The target is the UPF0434 protein AWC07_24835 from Mycobacteriaceae.

Target sequence, possibly one domain of the protein: MIDDKLLNILVCPVDQGPLLLVSSPDGPVLYNPRLRRAYRIEDGIPVLLVDQARDVGDDEHARFTAPGHPADPR

Starting nanobody, numbered sequentially along the chain: EVQLVESGGGLVQPGRSLTLSCAASGFPFRLYIMGWYRQAPGKQRELVAAIFQGRTVYADSVKGRFTISRDNAKNSIYLQMNSLRPEDTALYYCAAIRFPGDSAYWGQGTQVTVSS

The predicted pose of the binder on its target:
Amino acid sequence: MIDDKLLNILVCPVDQGPLLLVSSPDGPVLYNPRLRRAYRIEDGIPVLLVDQARDVGDDEHARFTAPGHPADPR
Amino acid sequence: EVQLVESGGGLVQPGRSLTLSCAASGFPFRLYIMGWYRQAPGKQRELVAAIFQGRTVYADSVKGRFTISRDNAKNSIYLQMNSLRPEDTALYYCAAIRFPGDSAYWGQGTQVTVSS
Repeated sequence: MIDDKLLNILVCPVDQGPLLLVSSPDGPVLYNPRLRRAYRIEDGIPVLLVDQARDVGDDEHARFTAPGHPADPR
Repeated sequence: EVQLVESGGGLVQPGRSLTLSCAASGFPFRLYIMGWYRQAPGKQRELVAAIFQGRTVYADSVKGRFTISRDNAKNSIYLQMNSLRPEDTALYYCAAIRFPGDSAYWGQGTQVTVSS
């Protein structure tokens, strides 16, 4: 069973800040709401690399940060 | 095929130091959380230390005494264990974790025994 300390180990490679686990049509992503960057999860592996992030627009940002989003923080 | 090979365990006296190594292969090493866990007889396996892209976490019982480090060029992690105590006696496992809450890949373990 994963310790809560491990939940905080995955941080954004750009600002070293926390990420949100959120749903998207292509599956869950790790989202930086401060920089509006999303990192995909490939075969269960978060691709936390600066050059692999995608920019997130206003509509998607609103969905990712809405209360009750399906992929709640754990 | 994922492989994790631990080394460096042994019998040491209390207060002494030991360095564990784990050589990894078969996965994208820099994308994984790497960690050390330990299991003493009759106890559950517990997290000792973990590292991801320079960020580290430690169990409270080892903070200030143990240091985890990572060498991406060698696909290896290390655990520097200082000021060893009898309660640190355990089988120490290298772990590779894709995501918190996911199943880990495990090595076979290396025994550390701290005794007078």

Every structure and binding outcome described here is a computational prediction, not a measurement.

The first mutant carries R30H in the binder's CDR1, where the arginine only grazes target L49. If this replacement is introduced, binding is predicted to weaken. No reliable complex is modelled, and so marginal a contact does not explain the loss. The starting design remains the baseline, the best design so far.

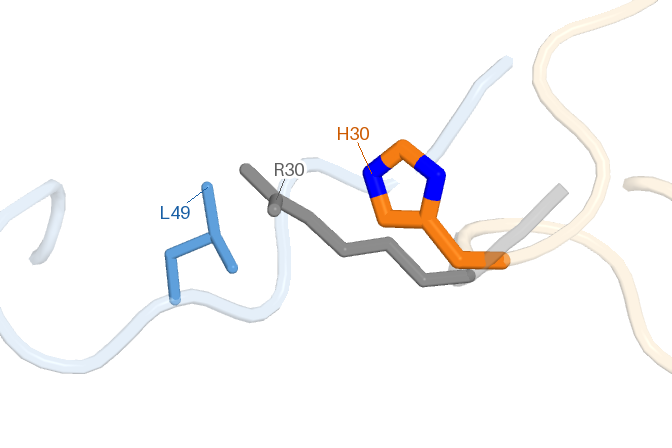
R30H beside target L49, with the old side chain gray, the new one orange and the target blue. Each close-up shows one of several predicted models, with close polar atoms joined by dashes; the text goes by what most predictions agree on, which may be fewer bonds.

The next mutant pairs L31I in CDR1 with F52M in CDR2. L31 rests on target I45 and L49, and F52 on target I9, L10 and L48. In this variant the predicted interaction is weakened, and the binder's placement becomes uncertain. Both replacements are hydrophobic, so shape may matter, although neither can be blamed alone.

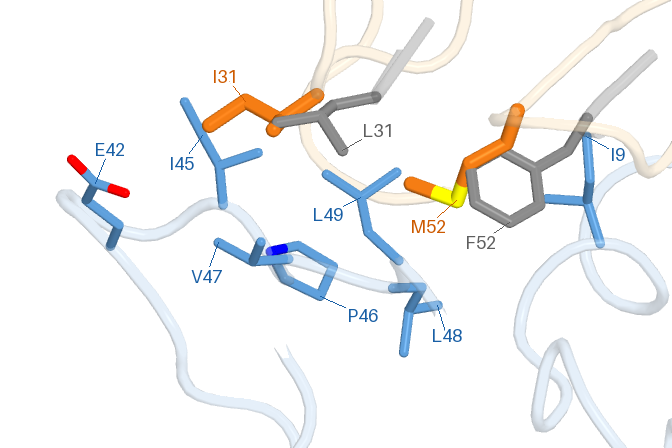
L31I and F52M with target residues including I9, I45, L48 and L49.

V57T alters a CDR2 valine that lies against target K5 and I9. It has essentially no effect on predicted binding and is not kept. Threonine holds both contacts, probably because it is shaped like valine. Elsewhere, binder L47 gains target K5, binder R55 hydrogen-bonds to the backbone of target Q16, and binder I33 loses target I9.

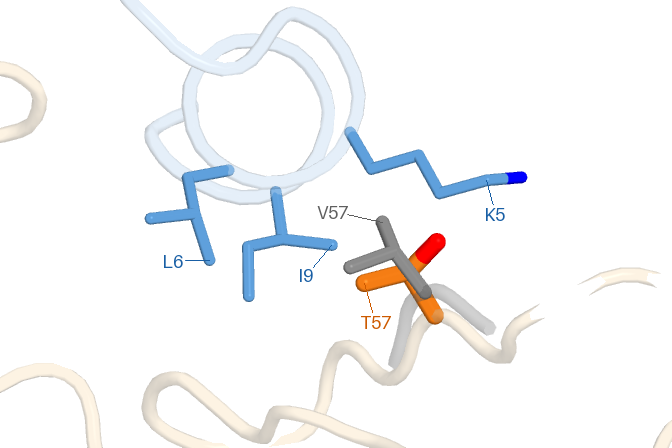
V57T with target K5, L6 and I9.

L31I is now combined with F52R, again changing the leucine on target I45 and L49 and the ring on target I9, L10 and L48. Predicted binding deteriorates, and no convincing arrangement emerges. A charge among these nonpolar side chains is a plausible cause, but L31I may contribute.

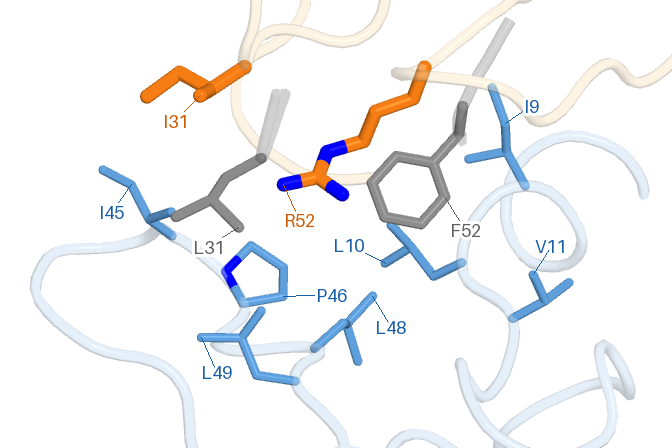
L31I and F52R with target residues including I9, L10, I45 and L48.

I33F and I51V replace a CDR1 isoleucine that contacts target I9 and L10 and a CDR2 isoleucine that just reaches I9. With both included, the binder is expected to track the baseline closely, and neither is kept. F33 and V51 retain the old contacts, suggesting some tolerance for size. Binder L47 gains target K5, while binder R55 loses its hydrogen bond to the target N8 backbone and binder P100 leaves target L10.

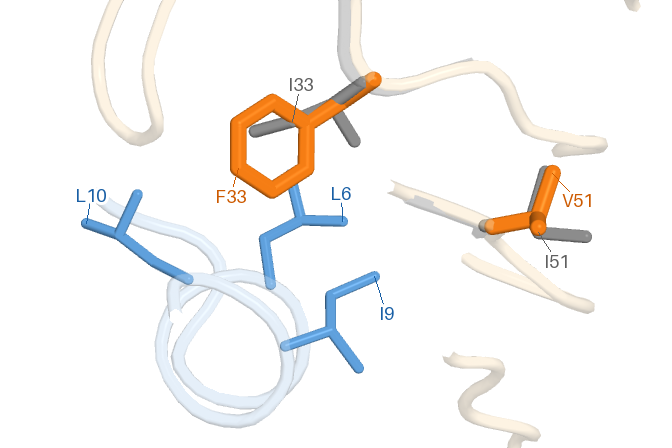
I33F and I51V with target L6, I9 and L10.

Y32W enlarges a CDR1 ring that sits against target I45. Set against the baseline, this mutant is predicted to underperform. Its contacts cannot be assigned with confidence; the indole may be too bulky for the site.

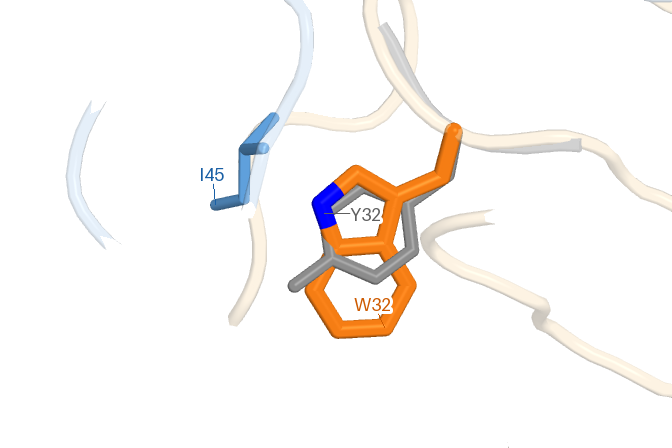
Y32W with target I45.

R98L replaces a CDR3 arginine that hydrogen-bonds to the backbone of target D43 and lies along target G44 and I45. If it is introduced, binding is expected to weaken greatly. The complex is no longer well defined. Leucine lacks arginine's reach and cannot donate a side-chain hydrogen bond, which probably matters at this acidic loop.

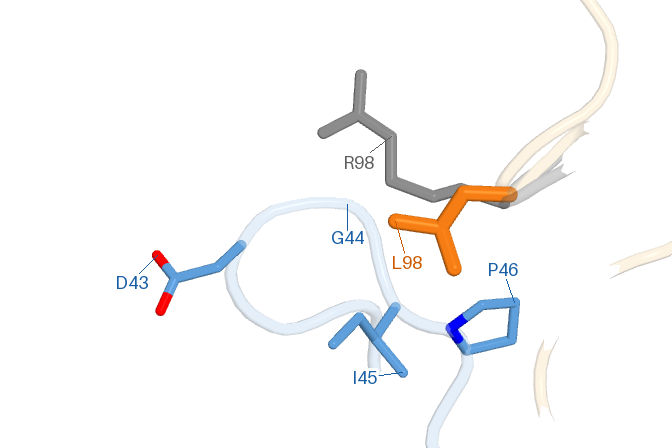
R98L with target D43, G44, I45 and P46.

F52D puts aspartate in place of the ring that covers target I9, L10 and L48. In this variant the computed interaction is much weaker, with no dependable binding geometry. The likely cost is twofold: nonpolar surface is lost, and a carboxylate faces a patch with nothing to compensate its charge.

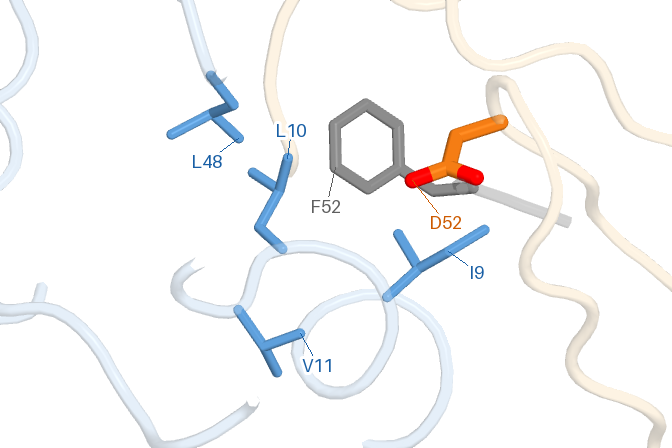
F52D with target I9, L10, V11 and L48.

L31M and R98Q change the leucine on target I45 and L49 and the arginine along target D43 to I45. Together they weaken predicted binding and leave the binder without a clear placement. Removal of the arginine may again be responsible, although this mutant does not isolate it.

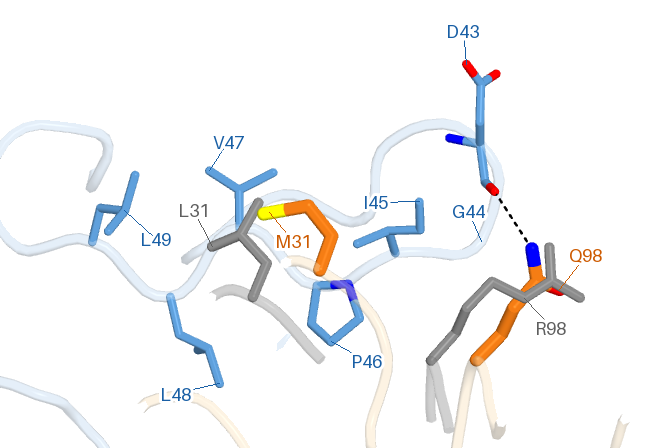
L31M and R98Q with the target stretch from D43 to L49.

I97Y alters a CDR3 residue in only faint contact with target L6. Modelled binding deteriorates sharply after the replacement, and no trustworthy complex results. The old contact does not explain this, though a large ring might crowd the interface or distort CDR3.

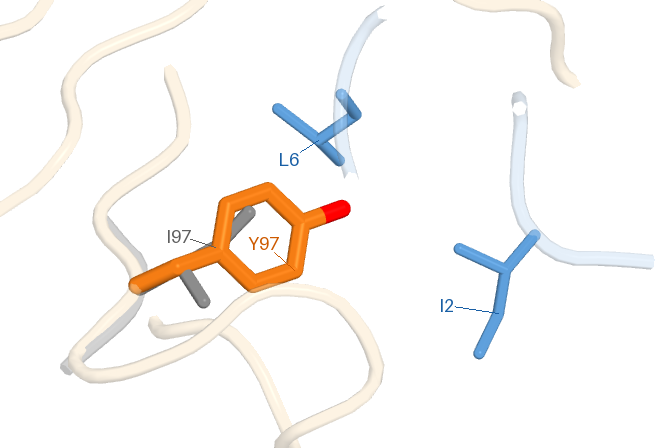
I97Y with target I2 and L6.

F99I replaces the CDR3 ring that presses on target L10, L30 and P46. As long as it is included, the binder is predicted to outbind the starting design, and this mutant becomes the baseline. I99 contacts target I2, L10 and I41, and its backbone hydrogen-bonds to that of target G44. The smaller, branched side chain may let the two main chains approach. The wider interface shifts too: binder F52, I97 and P100 gain target P46, L6 and P28, respectively. Binder L31 and I33 lose target L49 and I9, and binder Q53 loses its hydrogen bond to the target L48 backbone.

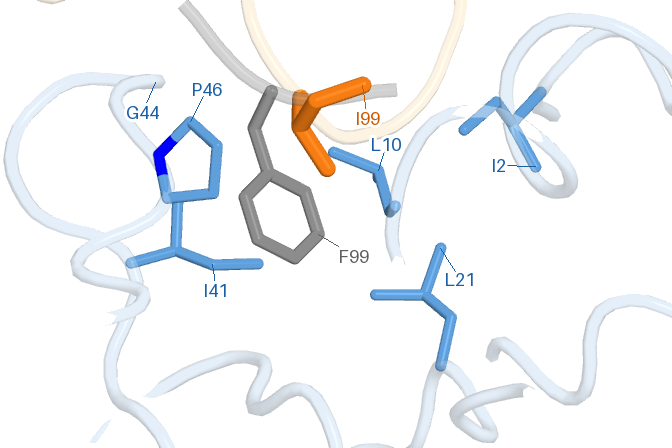
F99I, with the old binder laid onto the new pose, among target residues including I2, L10, I41 and G44.

F52R is next made alone, replacing a ring that now lies on target I9, L10 and P46. Against the new baseline, it is predicted to underperform by a wide margin, with no settled binding mode. This agrees with the earlier mutants at position 52 and suggests that the patch needs a broad, uncharged side chain.

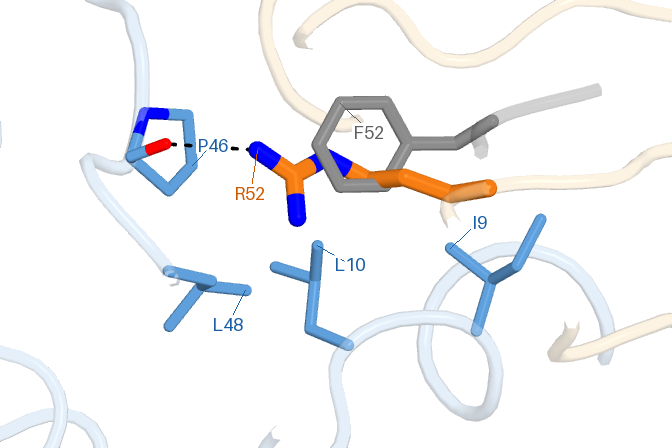
F52R with target I9, L10, P46 and L48.

I99L and A104P both fall in CDR3. I99 touches target I2, L10 and I41 and bonds to G44, whereas A104 has no lasting target contact. If the pair is introduced, binding is predicted to weaken. L99 touches only target P46 and lacks the backbone hydrogen bond, and binder F52 loses P46, although CDR1 gains some packing. Isoleucine's branching may fit better, but proline could also reshape the loop.

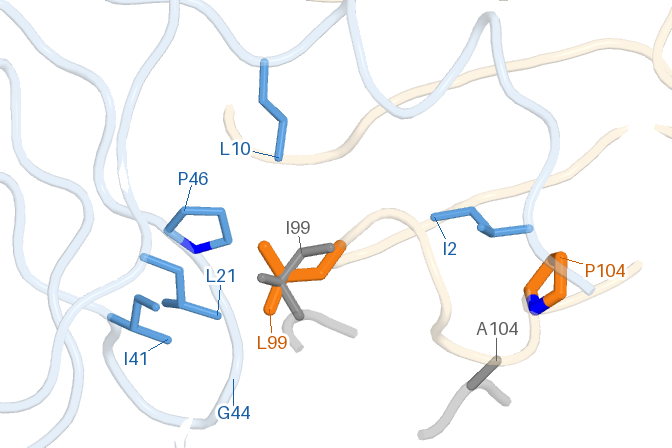
I99L and A104P with target residues including I2, I41, G44 and P46.

L31R and I33V change CDR1 residues that now rest on target I45 and L10, respectively. In this variant the predicted interaction is strengthened, and both replacements join the baseline. R31 keeps the I45 contact and forms a salt bridge with target E42. V33 only brushes the target, while binder I99 gains target P46. Arginine seems suited to a site where a nonpolar residue adjoins an acid, but the credit cannot be divided between the two replacements.

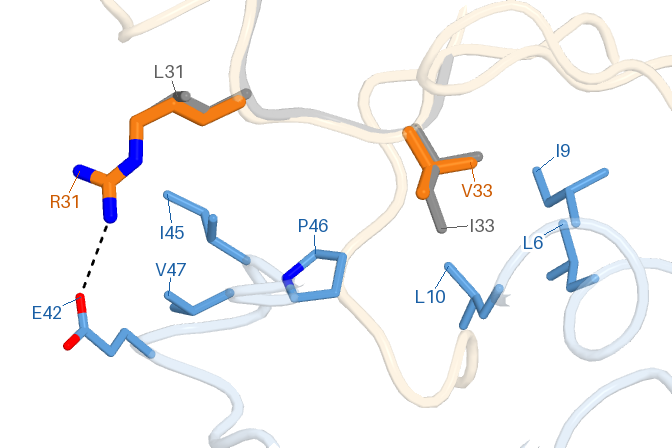
L31R and I33V with target residues including L10, E42, I45 and P46.

V57D places an acid where valine contacts target K5 and I9. It greatly improves predicted binding and is carried forward. D57 stays against K5, leaves I9 and hydrogen-bonds to target N8. Binder V33 settles on target P46 and framework L47 on target D3 and K5, although binder D60 loses its salt bridge to K5. Since threonine made little difference in the starting design, polarity alone seems insufficient; a carboxylate probably suits the lysine and asparagine of this helix.

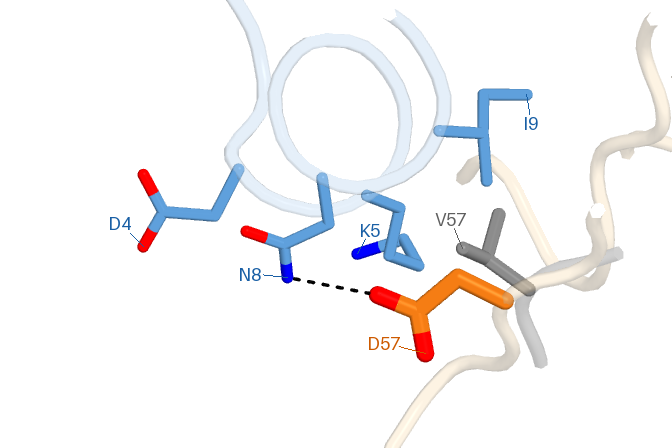
V57D with target D4, K5, N8 and I9.

T56Y changes a CDR2 residue that scarcely reaches target I9. Predicted binding remains comparable, and the baseline stands. Tyrosine is just as peripheral, which may be why it adds nothing. Binder D60 regains its salt bridge with target K5, but binder K63 brings a like charge near that lysine, and binder V33, A59 and I99 lose some packing.

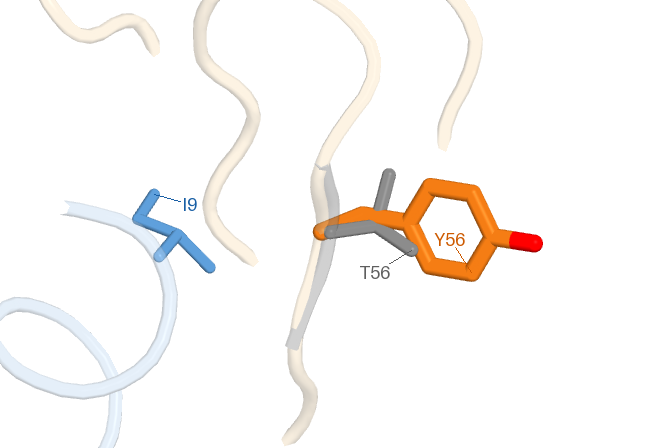
T56Y with target I9.

R31K replaces the arginine that pairs with target E42 and leans on I45. With lysine included, the binder is expected to track the baseline closely, so arginine stays. K31 keeps I45 but not the salt bridge, and binder V33 loses target P46. The bridge therefore appears dispensable, a caution against crediting it for the earlier gain.

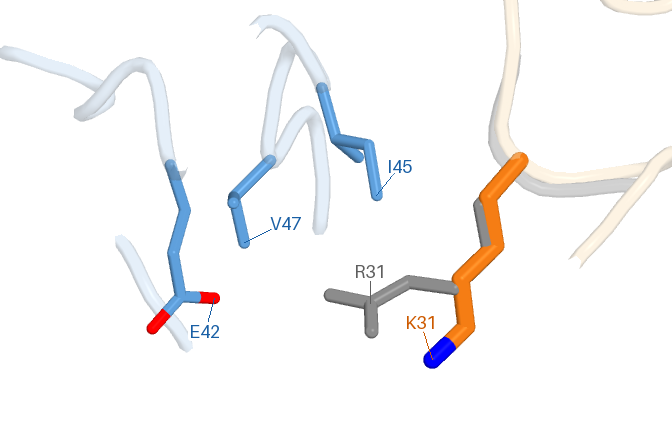
R31K with target E42, I45 and V47.

The best design overall carries L31R, I33V, V57D and F99I. It is predicted to bind far better than the starting nanobody, through a confidently modelled interface.

Final sequence: EVQLVESGGGLVQPGRSLTLSCAASGFPFRRYVMGWYRQAPGKQRELVAAIFQGRTDYADSVKGRFTISRDNAKNSIYLQMNSLRPEDTALYYCAAIRIPGDSAYWGQGTQVTVSS

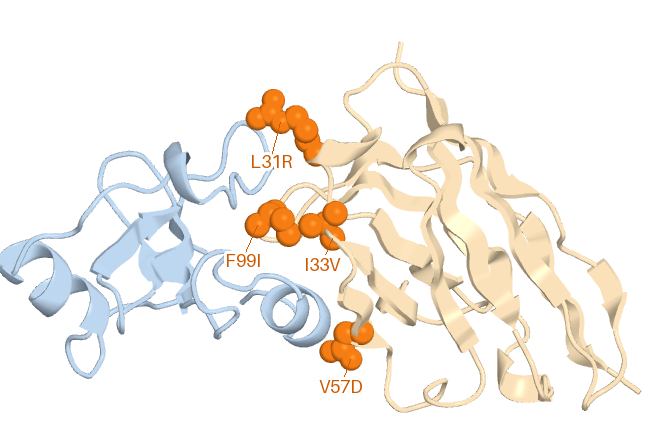
The final complex, with the target pale blue, the binder pale orange and the side chains that differ from the start as orange spheres.

The predictions favor a binder with a closely fitted hydrophobic center and polar partners at its rim. The center needs an aromatic ring at binder position 52, over target I9, L10, P46 and L48, and does best with isoleucine at 99, which contacts target L6, L10, I41 and P46 while its backbone bonds to G44. At the rim, aspartate is favored at 57, beside target K5 and N8, and arginine at 98, which forms a salt bridge with target D43 in the final model. Either arginine or lysine serves at 31, against target I45, and binder positions 33, 51 and 56 appear more forgiving. The predictions disfavor charge at 52, loss of arginine at 98, tryptophan at 32, tyrosine at 97 and histidine at 30.